The binder covered a largely hydrophobic surface, edged with charged residues and formed by helices and neighbouring loops, on the SCP2 domain-containing protein from Candidatus Bathyarchaeota archaeon. All structures and binding effects were computed, not measured.

Target sequence: MVHIPLIFKLFEDIKSELENRLSLTPNVGGKTTIEFETPYGNIRFSINGGEVNLNVEEEPSVKIFFDSNSFTRMIFGVETIEDLVFENMVRIHTTQYIGRVISMVKALFPRRTWFMSPIDHW

Starting minibinder, 66 residues: SPAQRRELRRLARRVRREIRSPEARRIVRSVLRFAREAIREGDEEDAGLALDLAAGLIRFYVRRAQ

The predicted pose of the binder on its target:
């Protein structure tokens, strides 16, 4: 029986939002395959022309290692990947320019200030 | 398990009462939906992971909202 991990189901549910966030930022050229390794499972996905494709078989050029704390902080926009790298809360293994990796992941998971918007308070 | 079902209800109530952002609610409710499905299928390991993730997300949201 094929097991569908929690991390895949989560990313499947947020895929459209991730693609919307990519559409609001300047595109970085080319296809990039990224793997997040988390306590909730591993997820490999690609970014290509504003599309997010999940569970790809291509070897990742970017791997990012999270613990529970760093993953939840990033997903909820408490801290960006840039903040997490500065605080040594994540590890990034990549063959690409690190600035490009940070820019891409920040586009997917930007900082959000939930309590600072009057609309969010209401 | 009965304990996990009780925790699911508790977290669902916390989301309704404590998370005011519709976007944040949607994300946490997505995780809670996965927990509910895992409980229905008797997958206690996946249910536990999903409940832990949901609890963590709620905790970070509430801490920042204060």
């Amino acid at each position: 029986m094929v097991h569908i991990p929690l991390i895949f189901k989560l990313f499947e549910d947020i895929k459209s939002e991730l693609e919307n966030r990519l559409s609001l930022t300047p595109n970085v050229g080319g296809k990039t395959t990224i793997e997040f390794e988390t306590p909730y499972g591993n997820i490999r996905f690609s970014i290509n022309g504003g599309e997010v494709n999940l569970n790809v078989e291509e070897e990742p050029s970017v791997k990012i290692f999270f613990d529970s704390n760093s993953f939840t902080r990033m997903i909820f926009g408490v801290e960006t990947i840039e903040d997490l790298v500065f605080e040594n809360m994540v590890r990034i293994h990549t063959t690409q320019y690190i600035g490009r990796v940070i820019s891409m992941v920040k586009a997917l998971f930007p900082r959000r200030t939930w309590f600072m918007s009057p609309i969010d308070h209401w | 398990s009965p304990a996990q079902r009780r925790e699911l209800r508790r977290l669902a109530r916390r989301v309704r009462r404590e998370i005011r952002s519709p976007e944040a609610r949607r994300i946490v409710r997505s995780v809670l939906r996965f927990a509910r499905e895992a409980i229905r299928e008797g997958d206690e390991e996946d249910a536990g992971l999903a409940l832990d993730l949901a609890a963590g997300l709620i905790r970070f949201y509430v801490r920042r909202a204060q």

The binder's second and third helices laid hydrophobic side chains against target Leu6, Phe76 and Trp114, while binder Glu23 and Arg33 formed salt bridges. Each mutant was compared with its template, the best design up to that point.

## Mutant 1

Asp46 to Tyr and Tyr61 to Phe on the binder: predicted binding was down against the template. Asp46 had only grazed target His3 and Ile4, whereas Tyr61 had rested on target Phe76 and Trp114. No reliable pose emerged, so neither the bulk added at 46 nor the hydroxyl removed at 61 could be singled out. Both substitutions were dropped.

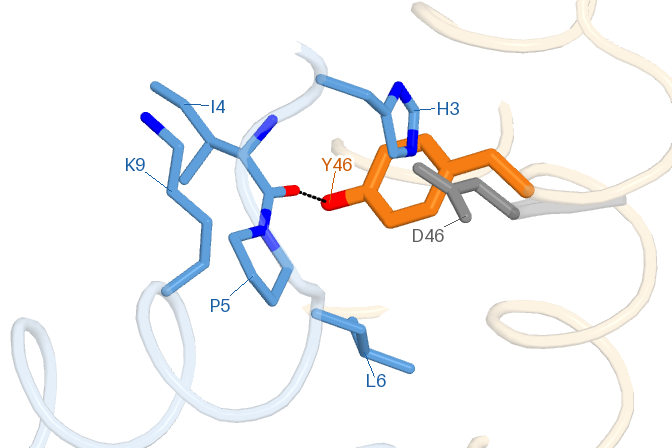
Asp46 to Tyr near target His3 and Ile4, with the old side chain gray, the new one orange and target residues blue. Only one of the repeated predictions is pictured each time, with dashes for its possible hydrogen bonds; the discussion ignores those that don't recur across predictions.

## Mutant 2

Taken together, Ala24 to Pro and Leu49 to Phe appeared to disfavor binding in the model. Ala24 had sat against target Phe76 and Trp114, and Leu49 had skimmed target Leu6, Pro39 and Tyr40. Proline restricts the backbone and phenylalanine needs more room, but without a dependable pose the cause remained open. The template stood.

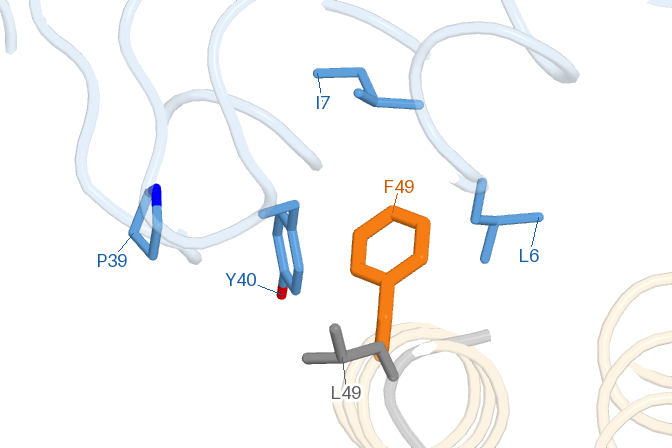
Leu49 to Phe beside target Leu6, Pro39 and Tyr40.

## Mutant 3

With Leu49 to Phe and Phe60 to Leu, the binder's predicted hold on the target was about unchanged. Phe60 had lain against target Thr72 and Arg73, and leucine kept that position hydrophobic. The mutant could not be placed confidently, so contacts offered no explanation, and it was not adopted.

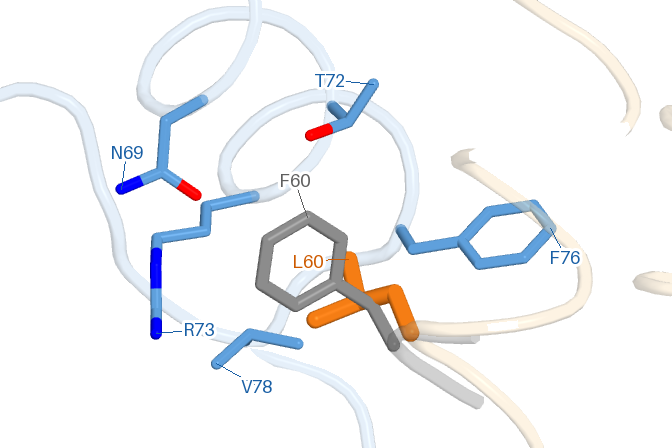
Phe60 to Leu beside target Thr72 and Arg73.

## Mutant 4

Phe34 to Tyr with Ala65 to Val: a far better predicted binder, and the new template. Phe34 had leaned on target Leu6 and Lys9. Tyr34 lay against target Pro5 and Leu6 and hydrogen-bonded to the backbone of Ile4 and Leu6. Val65 made no lasting contact, where alanine had brushed target Phe115.

Elsewhere, binder Ile27 reached target Ile14 and binder Asp52 reached target Tyr40, while binder Arg33 lost its salt bridge to target Asp13. Tyrosine plausibly helped by anchoring the target's N-terminal backbone while keeping an aromatic ring there, though it was not tested alone.

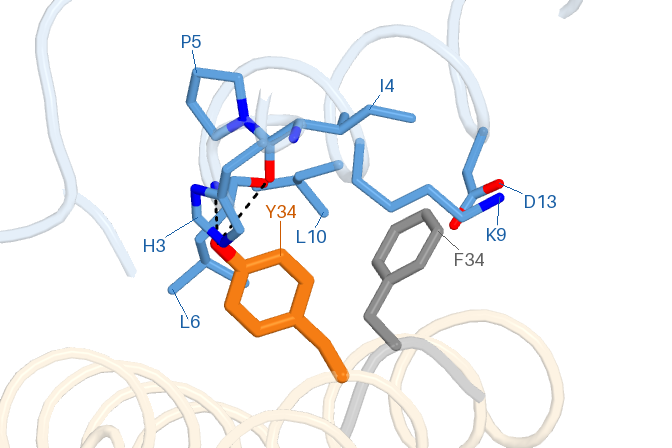
Phe34 to Tyr beside target Ile4, Pro5 and Leu6.

## Mutant 5

The model estimated that Ser21 to Asn and Tyr34 to Met greatly diminished binding. Asn21 preserved the contact with target Trp114. Met34 touched target Leu6, Lys9 and Leu10 but made neither backbone hydrogen bond, and binder Ile27 and Leu53 also lost packing. This suggested that hydrophobic contact alone at 34 was a poor replacement for tyrosine. The template was retained.

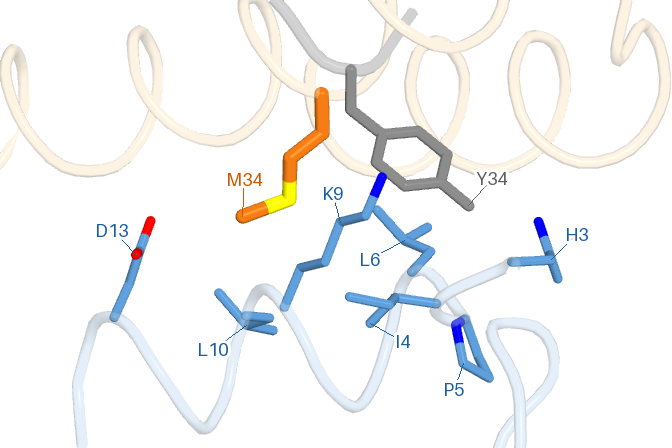
Tyr34 to Met near target Leu6, Lys9 and Leu10.

## Mutant 6

The computed effect of Ser21 to Glu, Ile27 to Val, Ala50 to Thr and Tyr61 to Phe on binding was severely detrimental. All four original residues had touched the target, between them covering its Leu6, Ile14, Phe76 and Trp114. A shorter side chain at 27 or added polarity at 50 may have weakened hydrophobic packing, but no trustworthy pose showed this. None was kept.

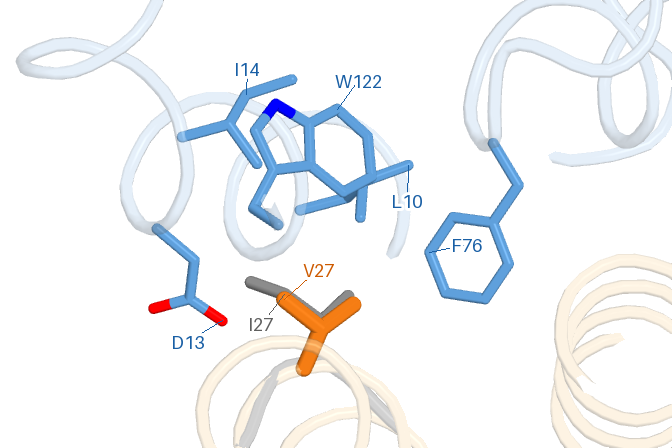
Ile27 to Val near target Ile14 and Phe76, with the mutant laid onto the template's pose.

## Mutant 7

Arg26 to Asp and Leu53 to Glu on the binder sent predicted binding far below that of the template, which stayed. Arg26 had hydrogen-bonded to the backbone of target Asp13, and Leu53 had nestled among target Leu6, Tyr40 and Phe71. The binder now sat differently, with Asp26 pairing with target Lys106 and Glu53 with target Arg100. The original site probably suited neither acid, since one would approach a like charge and the other a hydrophobic patch.

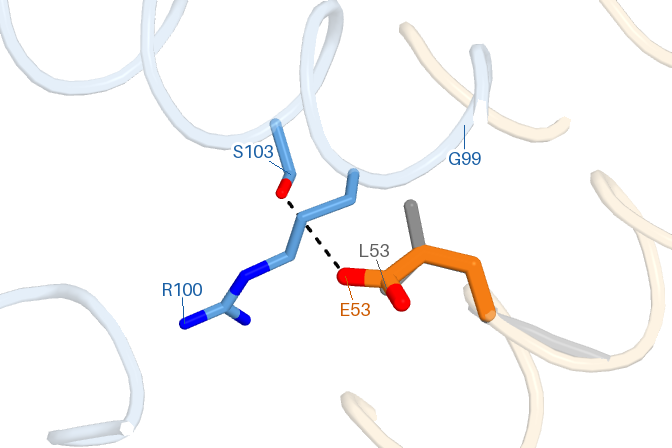
Leu53 to Glu near target Gly99, Arg100 and Ser103, with the old binder laid onto the new pose.

## Mutant 8

As a pair, Ser21 to Asn and Leu57 to Arg appeared to strongly disfavor modelled binding and were discarded. Ser21 had touched target Trp114, and Leu57 had fitted against target Thr72, Ile75 and Phe76. Burying a long, charged arginine there would probably be costly, although no convincing pose was available to check.

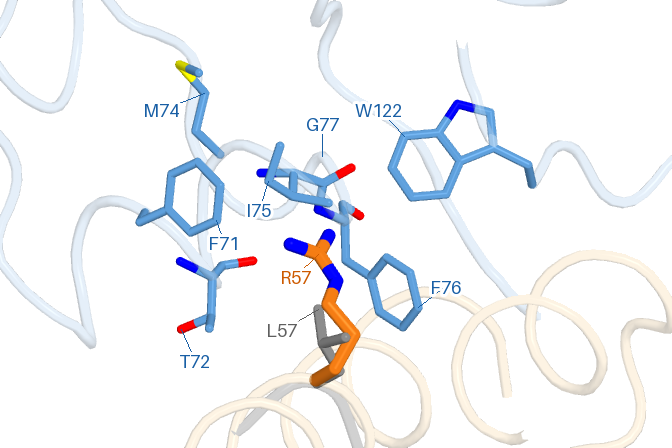
Leu57 to Arg near target Thr72, Ile75 and Phe76, with the mutant laid onto the template's pose.

## Mutant 9

In the mutant carrying Arg26 to Met, Ser30 to Leu, Tyr61 to Met and Arg64 to His, the binder's predicted hold was much weaker. Arg26 and Ser30 had hydrogen-bonded to target Asp13, which their nonpolar replacements could not do through their side chains. Tyr61 and Arg64 had covered target Phe76, Trp114 and Phe115. The uncertain pose left the loss unassigned, and the template remained.

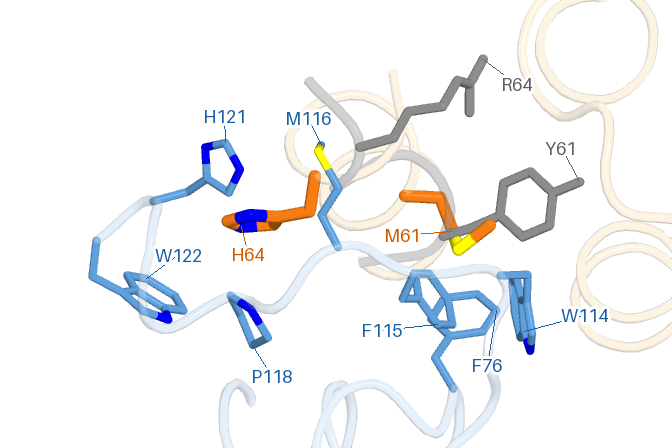
Tyr61 to Met and Arg64 to His near target Phe76, Trp114 and Phe115.

## Mutant 10

Ser21 to Lys with Arg63 to Ser: a worse binder by prediction, and not carried forward. Lys21 still met target Trp114, and Ser63 just reached target Val78, where arginine had had no stable partner. These contacts did not explain the decline.

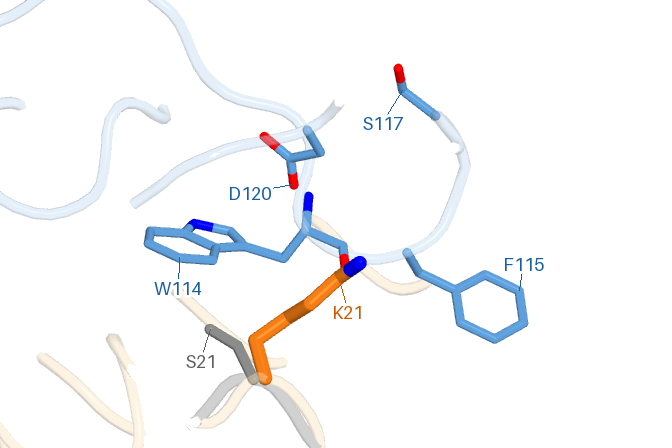
Ser21 to Lys near target Trp114 and Phe115.

## Mutant 11

By the model's estimate, Asp52 to Glu and Arg59 to Glu sharply diminished binding. Asp52 had hydrogen-bonded to target Tyr40, while Arg59 had scarcely met target Asn69. A longer acid or a more negative third helix might have been responsible, but the pose was too uncertain to tell. Neither substitution was kept.

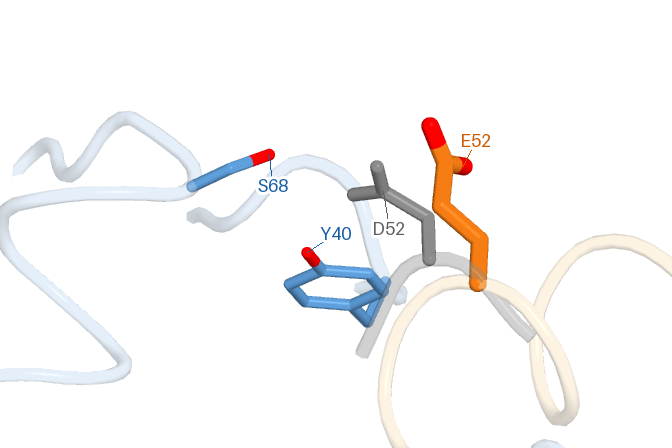
Asp52 to Glu near target Tyr40 and Ser68.

## Mutant 12

The predicted effect of Ala24 to Pro and Asp46 to Glu on binding was favorable, and both entered the template. Pro24 kept alanine's contacts with target Phe76 and Trp114, and position 46 traded a faint contact with target His3 for one with Leu6. Such small differences left the gain unexplained. Pro24 had also appeared in the poorer mutant 2, so its accompanying substitution or the template seemed to matter.

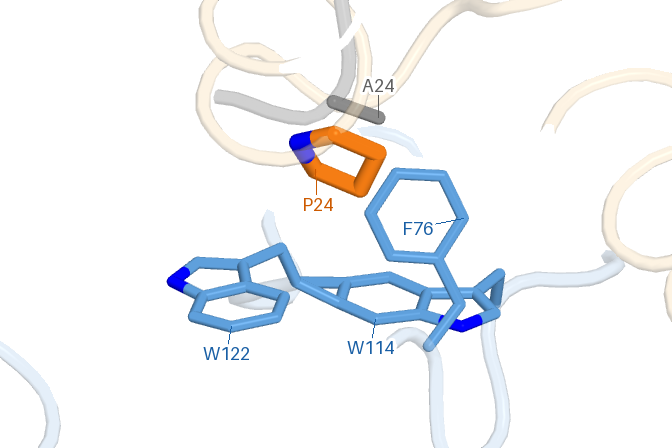
Ala24 to Pro beside target Phe76, Trp114 and Trp122.

## Mutant 13

Pro24 to Leu, Arg26 to Tyr, Tyr34 to Phe and Leu53 to Val on the binder: computed binding was far down, and the template stood. Phe34 lacked the hydroxyl for bonding to target Ile4 and Leu6. The other substitutions altered residues that had met target Phe76 and Trp114 (position 24), Asp13 (26), and Leu6, Tyr40 and Phe71 (53). No credible pose emerged, and their contributions were inseparable.

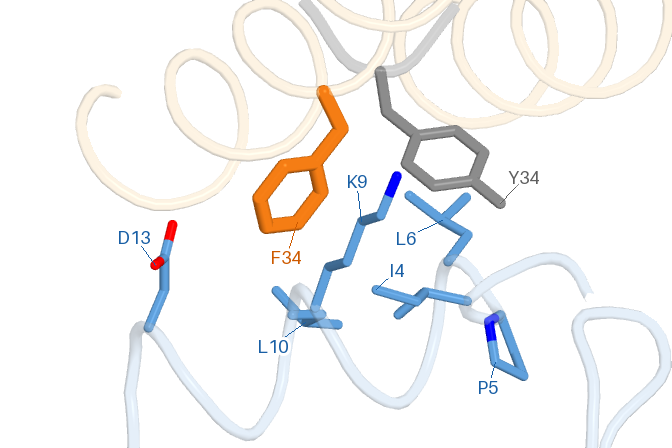
Tyr34 to Phe near target Ile4, Leu6 and Lys9.

## Mutant 14

Taken together, Asp43 to Asn, Leu57 to Val, Arg59 to Asn and Phe60 to Leu appeared to favor predicted binding, and all joined the template. Val57 kept target Thr72 and Phe76 but released Ile75. Leu60 kept target Thr72 and Arg73 and exchanged Asn69 for Val78. Positions 43 and 59 had no persistent contacts before or after.

Binder Tyr61 gained target Phe115, while binder Asp52 and Leu53 lost target Tyr40 and Phe71, respectively. Smaller hydrophobic side chains may have let the third helix settle differently, but no substitution was isolated.

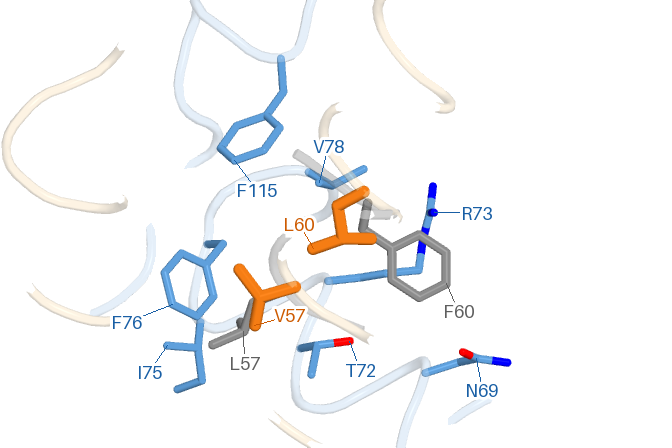
Phe60 to Leu and Leu57 to Val near target Thr72, Arg73, Phe76 and Val78.

## Mutant 15

With Arg26 to Lys, Ile27 to Glu, Leu53 to Tyr and Arg64 to Lys, the binder's modelled hold was far weaker. The pose shifted, moving position 53 from target Leu6 and Tyr40 to Phe76 and Trp114, which binder Pro24 no longer touched. Glu27 gave up isoleucine's packing against target Ile14 and Phe76, and Lys64 lost arginine's hydrogen bonds to the backbone of target Phe115 and Met116. Position 26 still only grazed target Asp13. Charge at 27 and bulk at 53 plausibly disturbed the fit, and the template was kept.

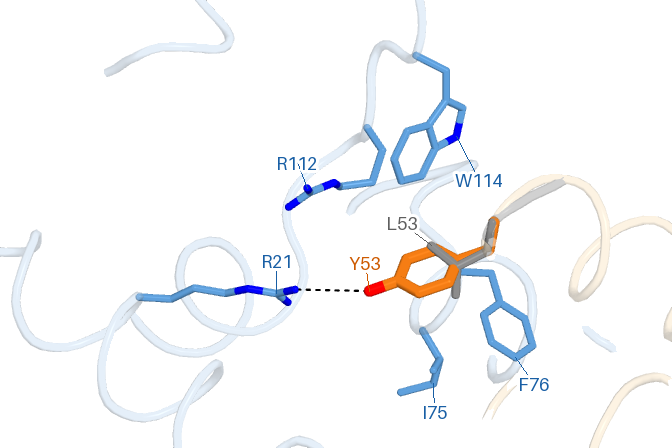
Leu53 to Tyr near target Phe76 and Trp114, with the old binder laid onto the new pose.

## Mutant 16

Tyr34 to Phe with Val57 to Leu: a worse predicted binder, which was set aside. Phe34 stayed against target Pro5, Leu6 and Lys9 but lost Val2, Ile4 and the backbone hydrogen bonds. Leu57 had the same partners as valine, though binder Tyr61 slipped off target Trp114. The missing hydroxyl was a likely cause, but leucine may have contributed.

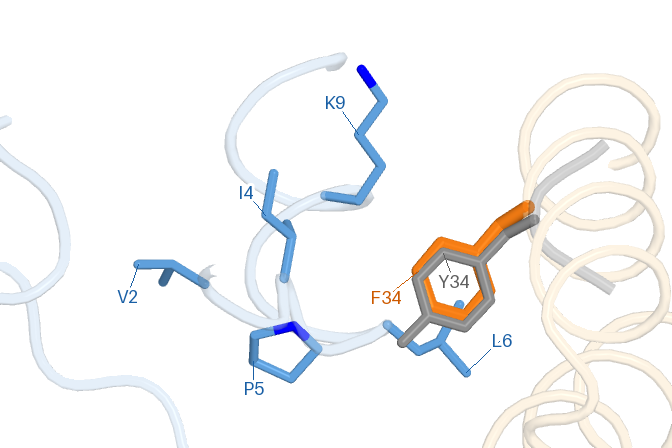
Tyr34 to Phe beside target Val2, Ile4, Pro5, Leu6 and Lys9.

## The final design

Mutant 14 was the best overall, with a confidently modelled interface and far better predicted binding than the start. It carried Pro24, Tyr34, Asn43, Glu46, Val57, Asn59, Leu60 and Val65.

Final sequence: SPAQRRELRRLARRVRREIRSPEPRRIVRSVLRYAREAIREGNEEEAGLALDLAAGVINLYVRRVQ

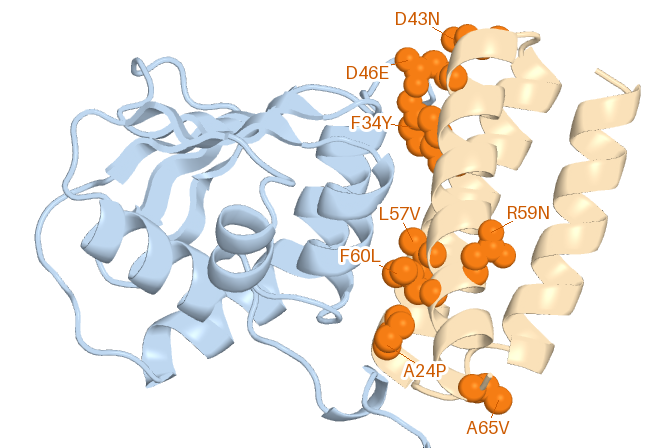
The final complex, with the target pale blue, the binder pale orange and side chains that differ from the start as orange spheres.

Although substitutions always came in groups, the predictions consistently favored tyrosine at binder position 34, bonded to the backbone of target Ile4 and Leu6. They also favored compact hydrophobic side chains: Pro24, Ile27 and Val57 around target Phe76, Ala50 and Leu53 on target Leu6, and Leu60 near target Val78. Binder Tyr61 and Arg64 added packing and hydrogen bonds along target Trp114 to Met116, and binder Ser30 bonded to target Asp13. The predictions argued against removing the hydroxyl at binder position 34 and against placing charge at 27, 53 or 57.